The binder covers a broad surface of its target, integration host factor subunit alpha from Muribaculaceae. This surface runs from the N-terminal helices across several strands to a short C-terminal helix, and mixes hydrophobic side chains with charged ones. The binder is an 87-residue minibinder with three helices.

Target sequence: MDYKQFRKRLCERLGRNSADIDALVEGLSIVLRQSCAELDSVAVPAFGTFAPRKHAEAIVDDLSTGKKMLVPPEISIEFRPGAMLLKRLRQ

Starting binder sequence: DFFEDFDDEEEEEEAEEIKEQIKENNSDLVKKVGKYVKKKEGDDLSEEEVEEVLIEILLVMYEGMMENPDAFMDFMKKLINDFDDDD

Backbone model:
């Protein structure tokens, strides 16, 4: 499933235009990112938890110059399925 | 306790229970997303409408996870970490 298919399914199920769907999906994404940027998790009961993962700063090779460069620390978001969803995913 | 392979019927019941739990337990998420959308859209959607759409968003996410977990995890990563869907 890609975003276009995801949005189409939502538009059909809700009878709403794609702009409304885009706004609410964006809102969900922003809320999750804002919480994780503050190192807070977002628990969605029965579905799972969106948790921050902090990546330490790193020194990497710059392929264009051959010099070392510093990659600053960053936070990404992990999704951890809840127990009920994990039972389904184990098959 | 019963016969060991109660996979099909119980999996459908568990999926329905997850949908019910999502419906019952998302008020905090609805408030947070509604607050963001209110700032951007200027109160075009009521709190009830935001809740309705968010529940469906989560239900479709659940369905996508069940259809193809690996593809869904990639989709979620892009949605949350990089939502440049216009590109």
């Amino acid at each position: 499933m890609d975003y276009k298919q995801f949005r189409k399914r939502l538009c059909e199920r809700l009878g709403r235009n794609s702009a409304d769907i885009d706004a609410l999906v964006e809102g969900l994404s922003i809320v999750l990112r804002q919480s994780c940027a503050e190192l807070d998790s977002v628990a969605v009961p029965a579905f799972g938890t969106f948790a921050p993962r902090k990546h330490a700063e790193a020194i990497v090779d710059d392929l264009s110059t051959g010099k070392k460069m510093l990659v600053p620390p960053e936070i990404s978001i992990e999704f951890r399925p809840g127990a009920m969803l994990l039972k389904r995913l184990r098959q | 306790d019963f016969f060991e392979d109660f996979d099909d019927e119980e999996e459908e019941e568990e999926a329905e229970e997850i949908k019910e739990q999502i419906k019952e337990n998302n008020s905090d998420l609805v408030k947070k997303v509604g607050k963001y959308v209110k700032k951007k859209e200027g109160d075009d959607l009521s709190e009830e409408e935001v809740e309705e759409v968010l529940i469906e968003i989560l239900l479709v996410m659940y369905e996508g996870m069940m259809e193809n977990p690996d593809a869904f995890m990639d989709f979620m990563k892009k949605l949350i970490n990089d939502f440049d869907d216009d590109d």

All structures and changes in binding described here are computed predictions, not measurements. Each mutant is made from, and compared with, the best design so far, called the parent sequence.

## Mutant 1

Binder phenylalanine 6 goes to histidine and methionine 61 to phenylalanine. The first makes no lasting target contact, while Met61, in helix 2, lies against target Phe6 and Phe47.

The pair is predicted to be favorable for binding, and the mutant becomes the parent sequence. Phe61 keeps both partners and adds target Leu28 and Phe50, while His6 stays off the interface. An aromatic ring plausibly fills this hydrophobic patch better than a flexible methionine, though neither substitution is tested alone.

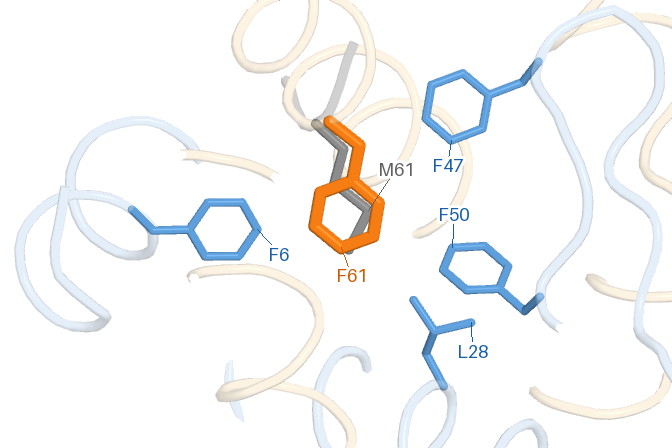
Binder methionine 61 (gray) to phenylalanine (orange), with target Phe6, Leu28, Phe47 and Phe50 (blue). These views use one predicted model apiece and draw its polar contacts as dashes; some don't hold up in repeat predictions, and the text doesn't count them.

## Mutant 2

Glutamate 56 goes to lysine and methionine 73 to leucine. Glu56 forms a salt bridge with target Arg13 and touches target Leu10 and Leu14. Met73 rests on target Phe79.

As a result, predicted affinity is lost, and the parent sequence stays. Leu73 keeps its contact. Lys56 still touches target Leu14 but trades the salt bridge for a hydrogen bond to the Arg13 backbone. Placing a positive charge beside that arginine is the likelier cost.

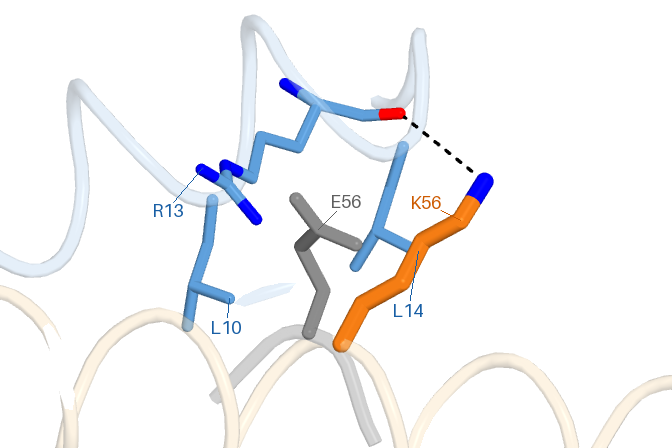
Binder glutamate 56 to lysine, with target Leu10, Arg13 and Leu14.

## Mutant 3

Leucine 58 goes to phenylalanine and aspartate 85 to proline. Leu58, in helix 2, only grazes target Val44, and Asp85, in the C-terminal tail, has no stable partner.

The computed verdict on this variant is beneficial, and both substitutions join the parent sequence. Phe58 reaches target Leu28, Val44, Phe47 and Phe50, whereas Pro85 just brushes target Tyr3, Arg7 and Asp22. The larger ring probably fills space that leucine leaves empty, although the proline may contribute.

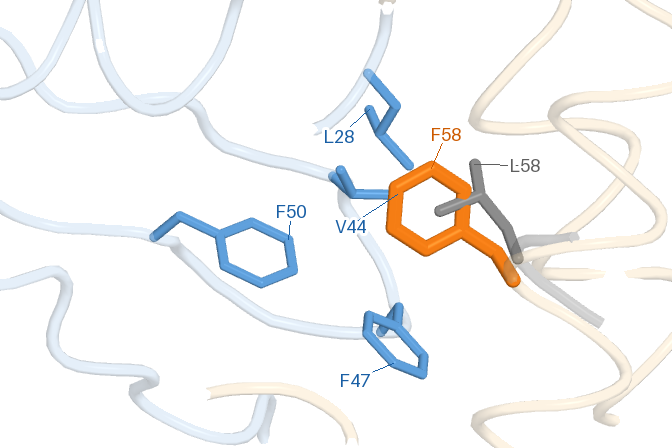
Binder leucine 58 to phenylalanine, with target Leu28, Val44, Phe47 and Phe50.

## Mutant 4

Tyrosine 36 goes to leucine, glutamate 63 to histidine and phenylalanine 72 to tyrosine. Tyr36 hydrogen-bonds to target Glu26 and covers target Gly27 and Ile30. Glu63 pairs with target Arg13, and Phe72 touches target Met1.

The set is predicted to be neutral for binding and is not kept. Leu36 retains only target Ile30, His63 loses the salt bridge, and Tyr72 stays against target Met1. The lost polar contacts seem dispensable, unless the substitutions offset one another.

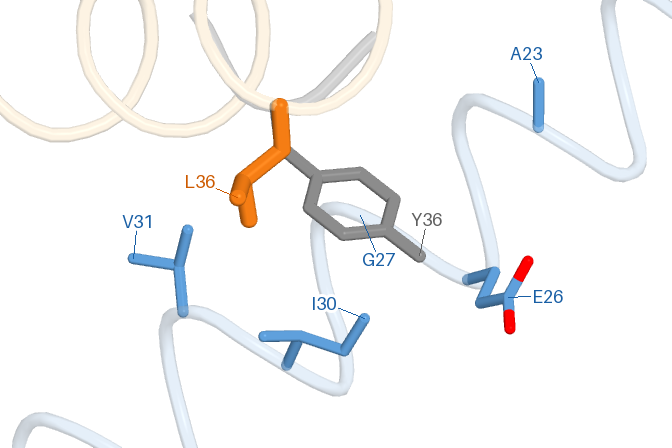
Binder tyrosine 36 to leucine, with target Glu26, Gly27 and Ile30 among the residues shown.

## Mutant 5

Lysine 32 goes to glutamate, glutamate 56 to tyrosine and phenylalanine 61 to tyrosine. Lys32 touches target Val31, Glu56 bridges to target Arg13, and Phe61 sits against target Phe6 and Phe47.

With these substitutions, modelled affinity falls, so the parent sequence stands. Glu32 and Tyr61 keep the same neighbors, while Tyr56 leans on target Arg13 and Leu14 without a salt bridge. The loss of that charge pair echoes mutant 2, but a hydroxyl at position 61, in nonpolar surroundings, could also be costly.

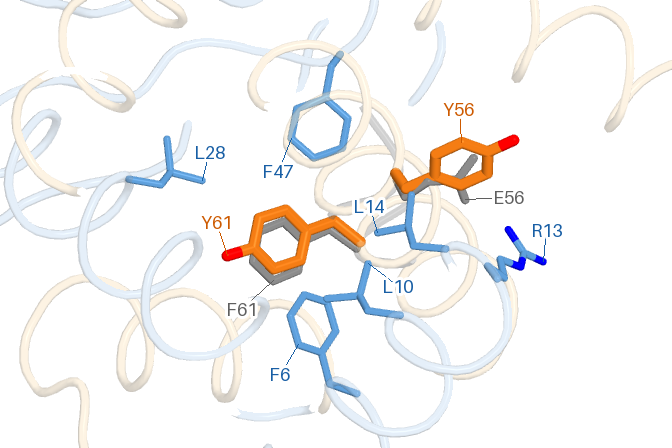
Binder glutamate 56 and phenylalanine 61, each to tyrosine, with target Phe6, Arg13, Leu14 and Phe47 among the residues shown.

## Mutant 6

Glutamate 14 goes to aspartate and methionine 76 to isoleucine. Glu14 touches target Met84 and forms a salt bridge with target Arg88. Met76, in helix 3, contacts target Phe47, Phe50 and Phe79.

The predicted verdict is inconsequential, and neither is retained. Asp14 preserves its contacts, and Ile76 meets the same rings more lightly. Conserving charge at one site and hydrophobicity at the other appears sufficient.

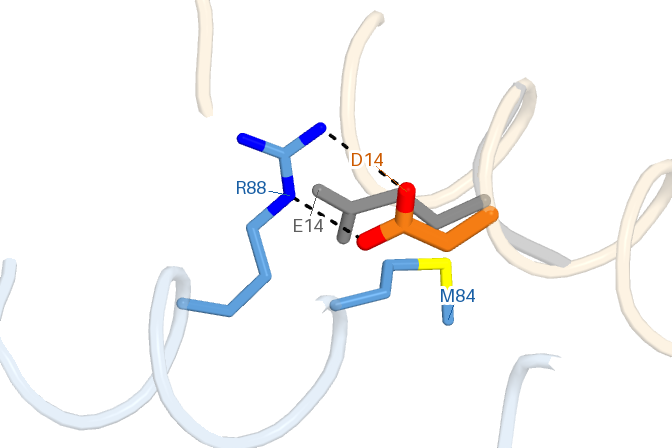
Binder glutamate 14 to aspartate, with target Met84 and Arg88.

## Mutant 7

Tyrosine 36 goes to tryptophan and leucine 79 to isoleucine. Tyr36 lies along target Glu26, Gly27 and Ile30, and Leu79 touches target Tyr3, Phe6 and Val25.

The pair is computed to be neutral for binding, leaving the parent sequence unchanged. Trp36 adds target Ala23 but gives up the hydrogen bond to Glu26. Ile79 keeps target Tyr3 and makes a backbone hydrogen bond to target Ser29. Together with mutant 4, this suggests that position 36 accepts hydrophobic side chains of quite different sizes.

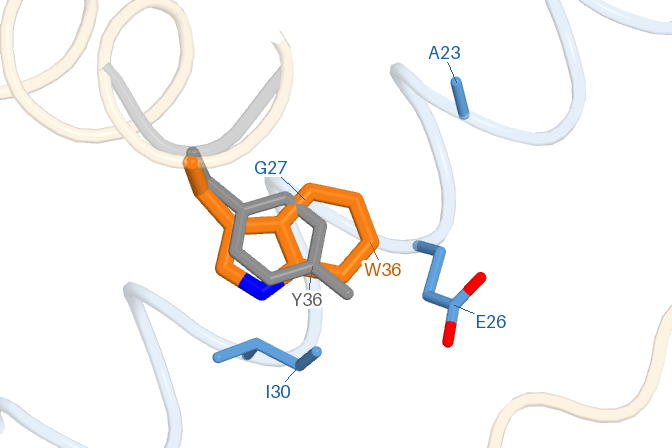
Binder tyrosine 36 to tryptophan, with target Ala23, Glu26, Gly27 and Ile30.

## Mutant 8

Glutamate 52 goes to tyrosine, leucine 54 to valine and methionine 65 to phenylalanine. Glu52 touches target Leu14 and pairs with target Arg16. Leu54 contacts target Leu28, and Met65 contacts target Phe47 and Leu85.

Predicted affinity is neither gained nor lost, and the mutant is set aside. Tyr52 keeps only target Leu14, Val54 falls out of contact, and Phe65 exchanges target Phe47 for Leu89. Binder Ile57 now reaches target Leu28, perhaps compensating for the shorter valine.

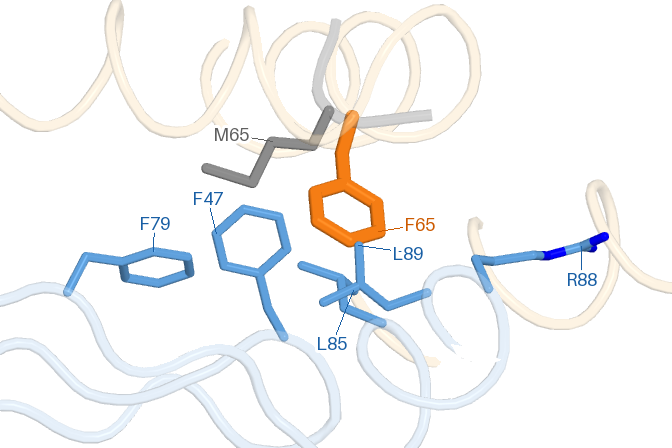
Binder methionine 65 to phenylalanine, with target Phe47, Leu85 and Leu89 among the residues shown.

## Mutant 9

Isoleucine 18 goes to valine and phenylalanine 75 to isoleucine. Ile18, in helix 1, touches target Ala46, Phe47 and Met84. Phe75, in helix 3, rests against target Asp2, Tyr3 and Phe6.

The modelled verdict is detrimental, and the parent sequence remains. Val18 no longer reaches target Phe47, and Ile75 swaps target Tyr3 for Met1. Both side chains are smaller, so looser packing at either site could account for the result.

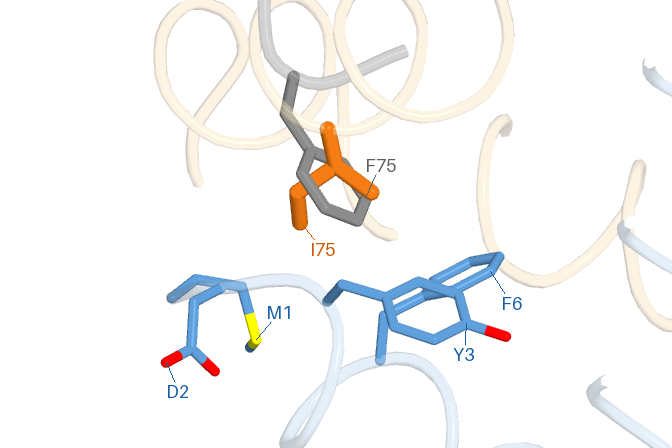
Binder phenylalanine 75 to isoleucine, with target Met1, Asp2, Tyr3 and Phe6.

## Mutant 10

Leucine 29 goes to histidine, aspartate 43 to asparagine and asparagine 81 to threonine. Leu29 contacts target Leu28 and Val31, Asp43 sits in a loop near the like-charged target Asp20, and Asn81 touches target Ile77.

The set is predicted to be strongly unfavorable for binding and is dropped. His29 leaves both partners for target Val42. Asn43 makes only slight contact with target Asp20, as does Thr81 with target Arg33 and Ile77. Binder Ile18 also loses target Ala46 and Phe47. A polar ring on a hydrophobic face is the leading suspect, though it is not isolated.

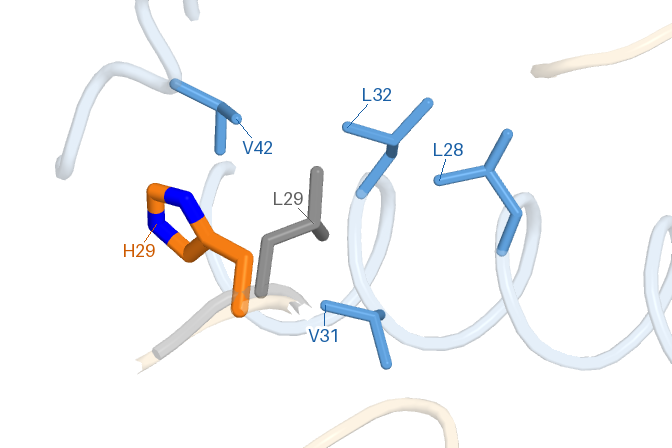
Binder leucine 29 to histidine, with target Leu28, Val31, Leu32 and Val42.

## Mutant 11

Glutamine 21 goes to tyrosine, tyrosine 62 to lysine and phenylalanine 75 to histidine. Gln21 touches target Pro45, Tyr62 touches target Phe47 and Leu85, and Phe75 touches target Asp2, Tyr3 and Phe6.

Computed affinity is lost as a result, and none is carried forward. Tyr21 spreads over target Ala43, Val44 and Pro45, but binder Ile18 loses its contacts. Lys62 gives up target Leu85 and brings a positive charge near target Arg88. His75 keeps its neighbors with a more polar ring. Repulsion and poorer hydrophobic packing may both contribute.

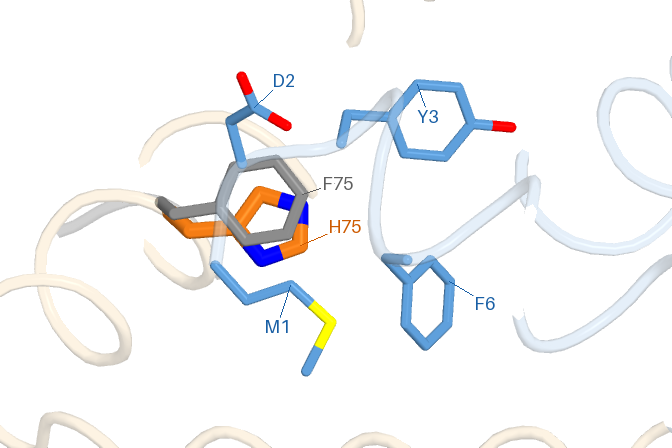
Binder phenylalanine 75 to histidine, with target Met1, Asp2, Tyr3 and Phe6.

## Mutant 12

Glutamate 14 goes to aspartate and valine 53 to isoleucine. Glu14 engages target Met84 and Arg88, while Val53 touches target Leu14 and Leu24.

The computed verdict is inconsequential, so the parent sequence holds. Asp14 again keeps the salt bridge to target Arg88, and Ile53 adds a contact with target Arg16. There seems to be room for the extra methyl group, but little to gain from it.

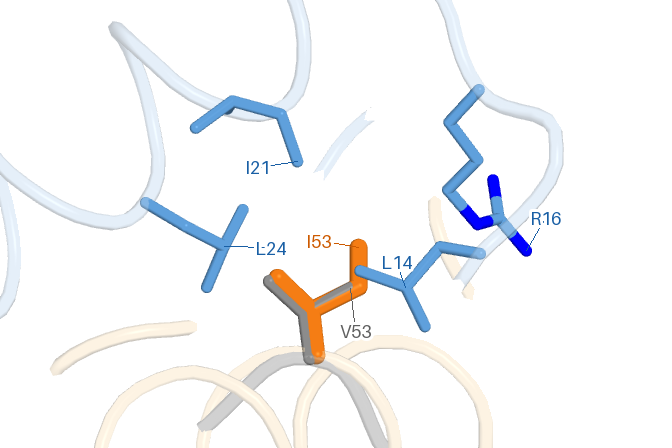
Binder valine 53 to isoleucine, with target Leu14, Arg16, Ile21 and Leu24.

## Mutant 13

Isoleucine 18 goes to glutamate and lysine 77 to arginine. Ile18 sits against target Ala46, Phe47 and Met84, and Lys77 has no consistent target contact.

The pair is predicted to be highly unfavorable for binding and is discarded. Neither new residue holds a target contact, and binder Glu14 loses target Met84 and its salt bridge to target Arg88. Since the change at 77 is conservative and off the interface, the likely cause is a charge at position 18 that unseats this part of helix 1.

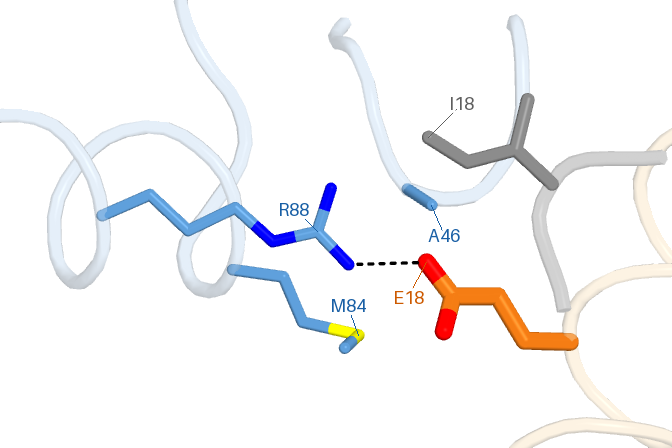
Binder isoleucine 18 to glutamate, with the old binder overlaid on the new pose beside target Ala46, Met84 and Arg88.

## Mutant 14

Glutamate 10 goes to tyrosine and isoleucine 57 to proline. Glu10 forms salt bridges with target Lys87 and Arg88. Ile57, in the middle of helix 2, contacts target Leu10 and Val25.

Predicted affinity drops sharply, and the parent sequence stays. Tyr10 finds no partner, and Pro57 keeps only target Leu10. Proline lacks the backbone hydrogen that a helix needs and may distort helix 2, while the lost salt bridges could add to the cost.

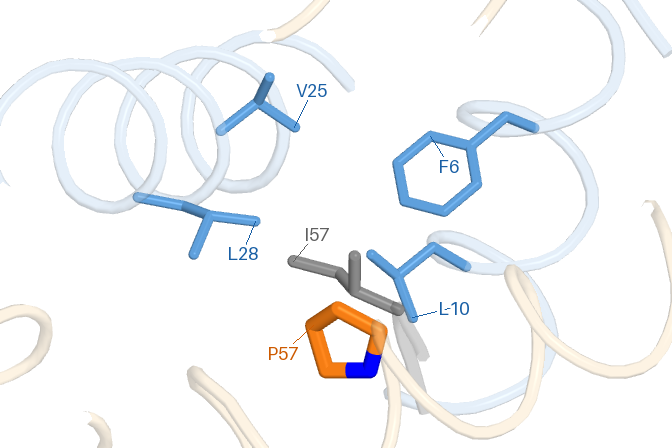
Binder isoleucine 57 to proline, with target Phe6, Leu10, Val25 and Leu28.

## Mutant 15

Aspartate 43 goes to leucine, and methionine 76 and leucine 79 both go to isoleucine. Asp43 lies near target Asp20. Met76 touches target Phe47, Phe50 and Phe79, and Leu79 touches target Tyr3, Phe6 and Val25.

The modelled verdict is beneficial, and all three enter the parent sequence. Leu43 settles against target Asp20 and Leu24, Ile76 keeps the same rings, and Ile79 retains only target Tyr3. Each isoleucine appears earlier in a neutral mutant, which points to Leu43 without isolating it. Leucine both removes a repulsion and adds hydrophobic contact, whereas the asparagine in mutant 10 removes only the charge, and any benefit there may be masked by the other substitutions.

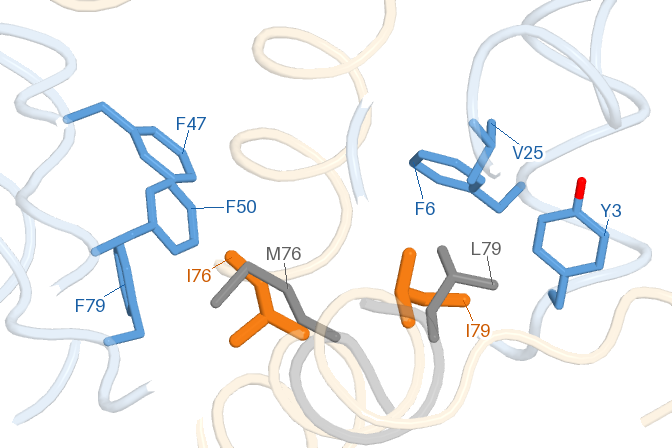
Binder methionine 76 and leucine 79, each to isoleucine, with target Tyr3, Phe6, Val25, Phe47, Phe50 and Phe79.

## Mutant 16

Proline 69 goes to tyrosine and isoleucine 80 to valine. Pro69 skims target Arg88 and Leu89. Ile80 contacts target Leu32, Phe50 and Ile77 and makes a backbone hydrogen bond to target Ser29.

The pair is predicted to be unfavorable for binding and is not kept. Tyr69 meets target Pro81 and Leu89, and Val80 keeps every partner, so the local contacts do not explain the result. Farther away, binder Glu10 loses its salt bridges to target Lys87 and Arg88, which may play a part.

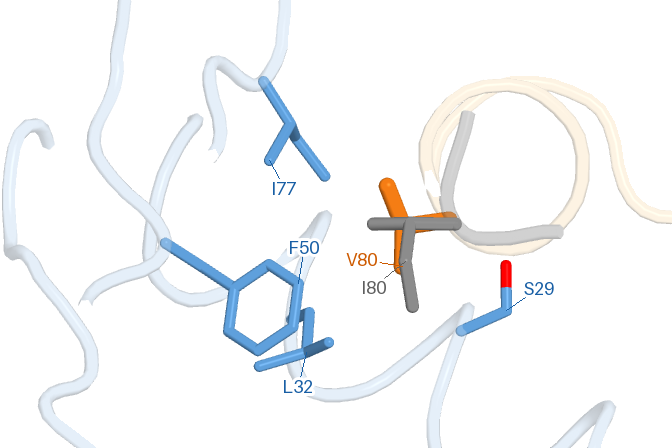
Binder isoleucine 80 to valine, with target Ser29, Leu32, Phe50 and Ile77.

## The final design

Mutant 15 is the best design overall. It carries His6, Leu43, Phe58, Phe61, Ile76, Ile79 and Pro85, has a confidently modelled interface, and is predicted to bind far better than the start.

Final binder sequence: DFFEDHDDEEEEEEAEEIKEQIKENNSDLVKKVGKYVKKKEGLDLSEEEVEEVLIEIFLVFYEGMMENPDAFMDFIKKIINDFDPDD

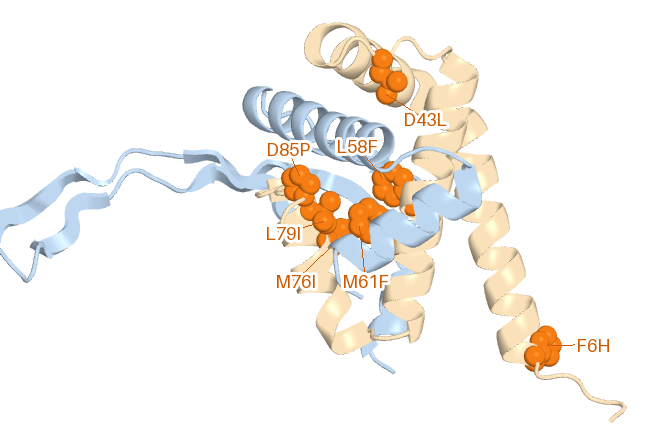
The final complex, with the target in pale blue, the binder in pale orange and side chains that differ from the start as orange spheres.

The predictions favor a binder that fills the hydrophobic patch formed by target Phe6, Leu28, Val44, Phe47 and Phe50, with phenylalanines at binder positions 58 and 61. Around these, they favor keeping binder Ile18, Leu29, Ile57, Phe75 and Ile80, and placing leucine at 43 against target Leu24. Acidic side chains at binder 56, facing target Arg13, and at 10 and 14, facing target Lys87 and Arg88, suit the charged edges. Binder positions 36, 53, 76 and 79 appear to tolerate hydrophobic exchanges.

Because the substitutions come in groups, these assignments remain inferences. The predictions argue against polar or charged residues at binder 18 and 29, smaller or more polar side chains at 75, proline within helix 2, and like charges near target Arg13, Asp20 or Arg88.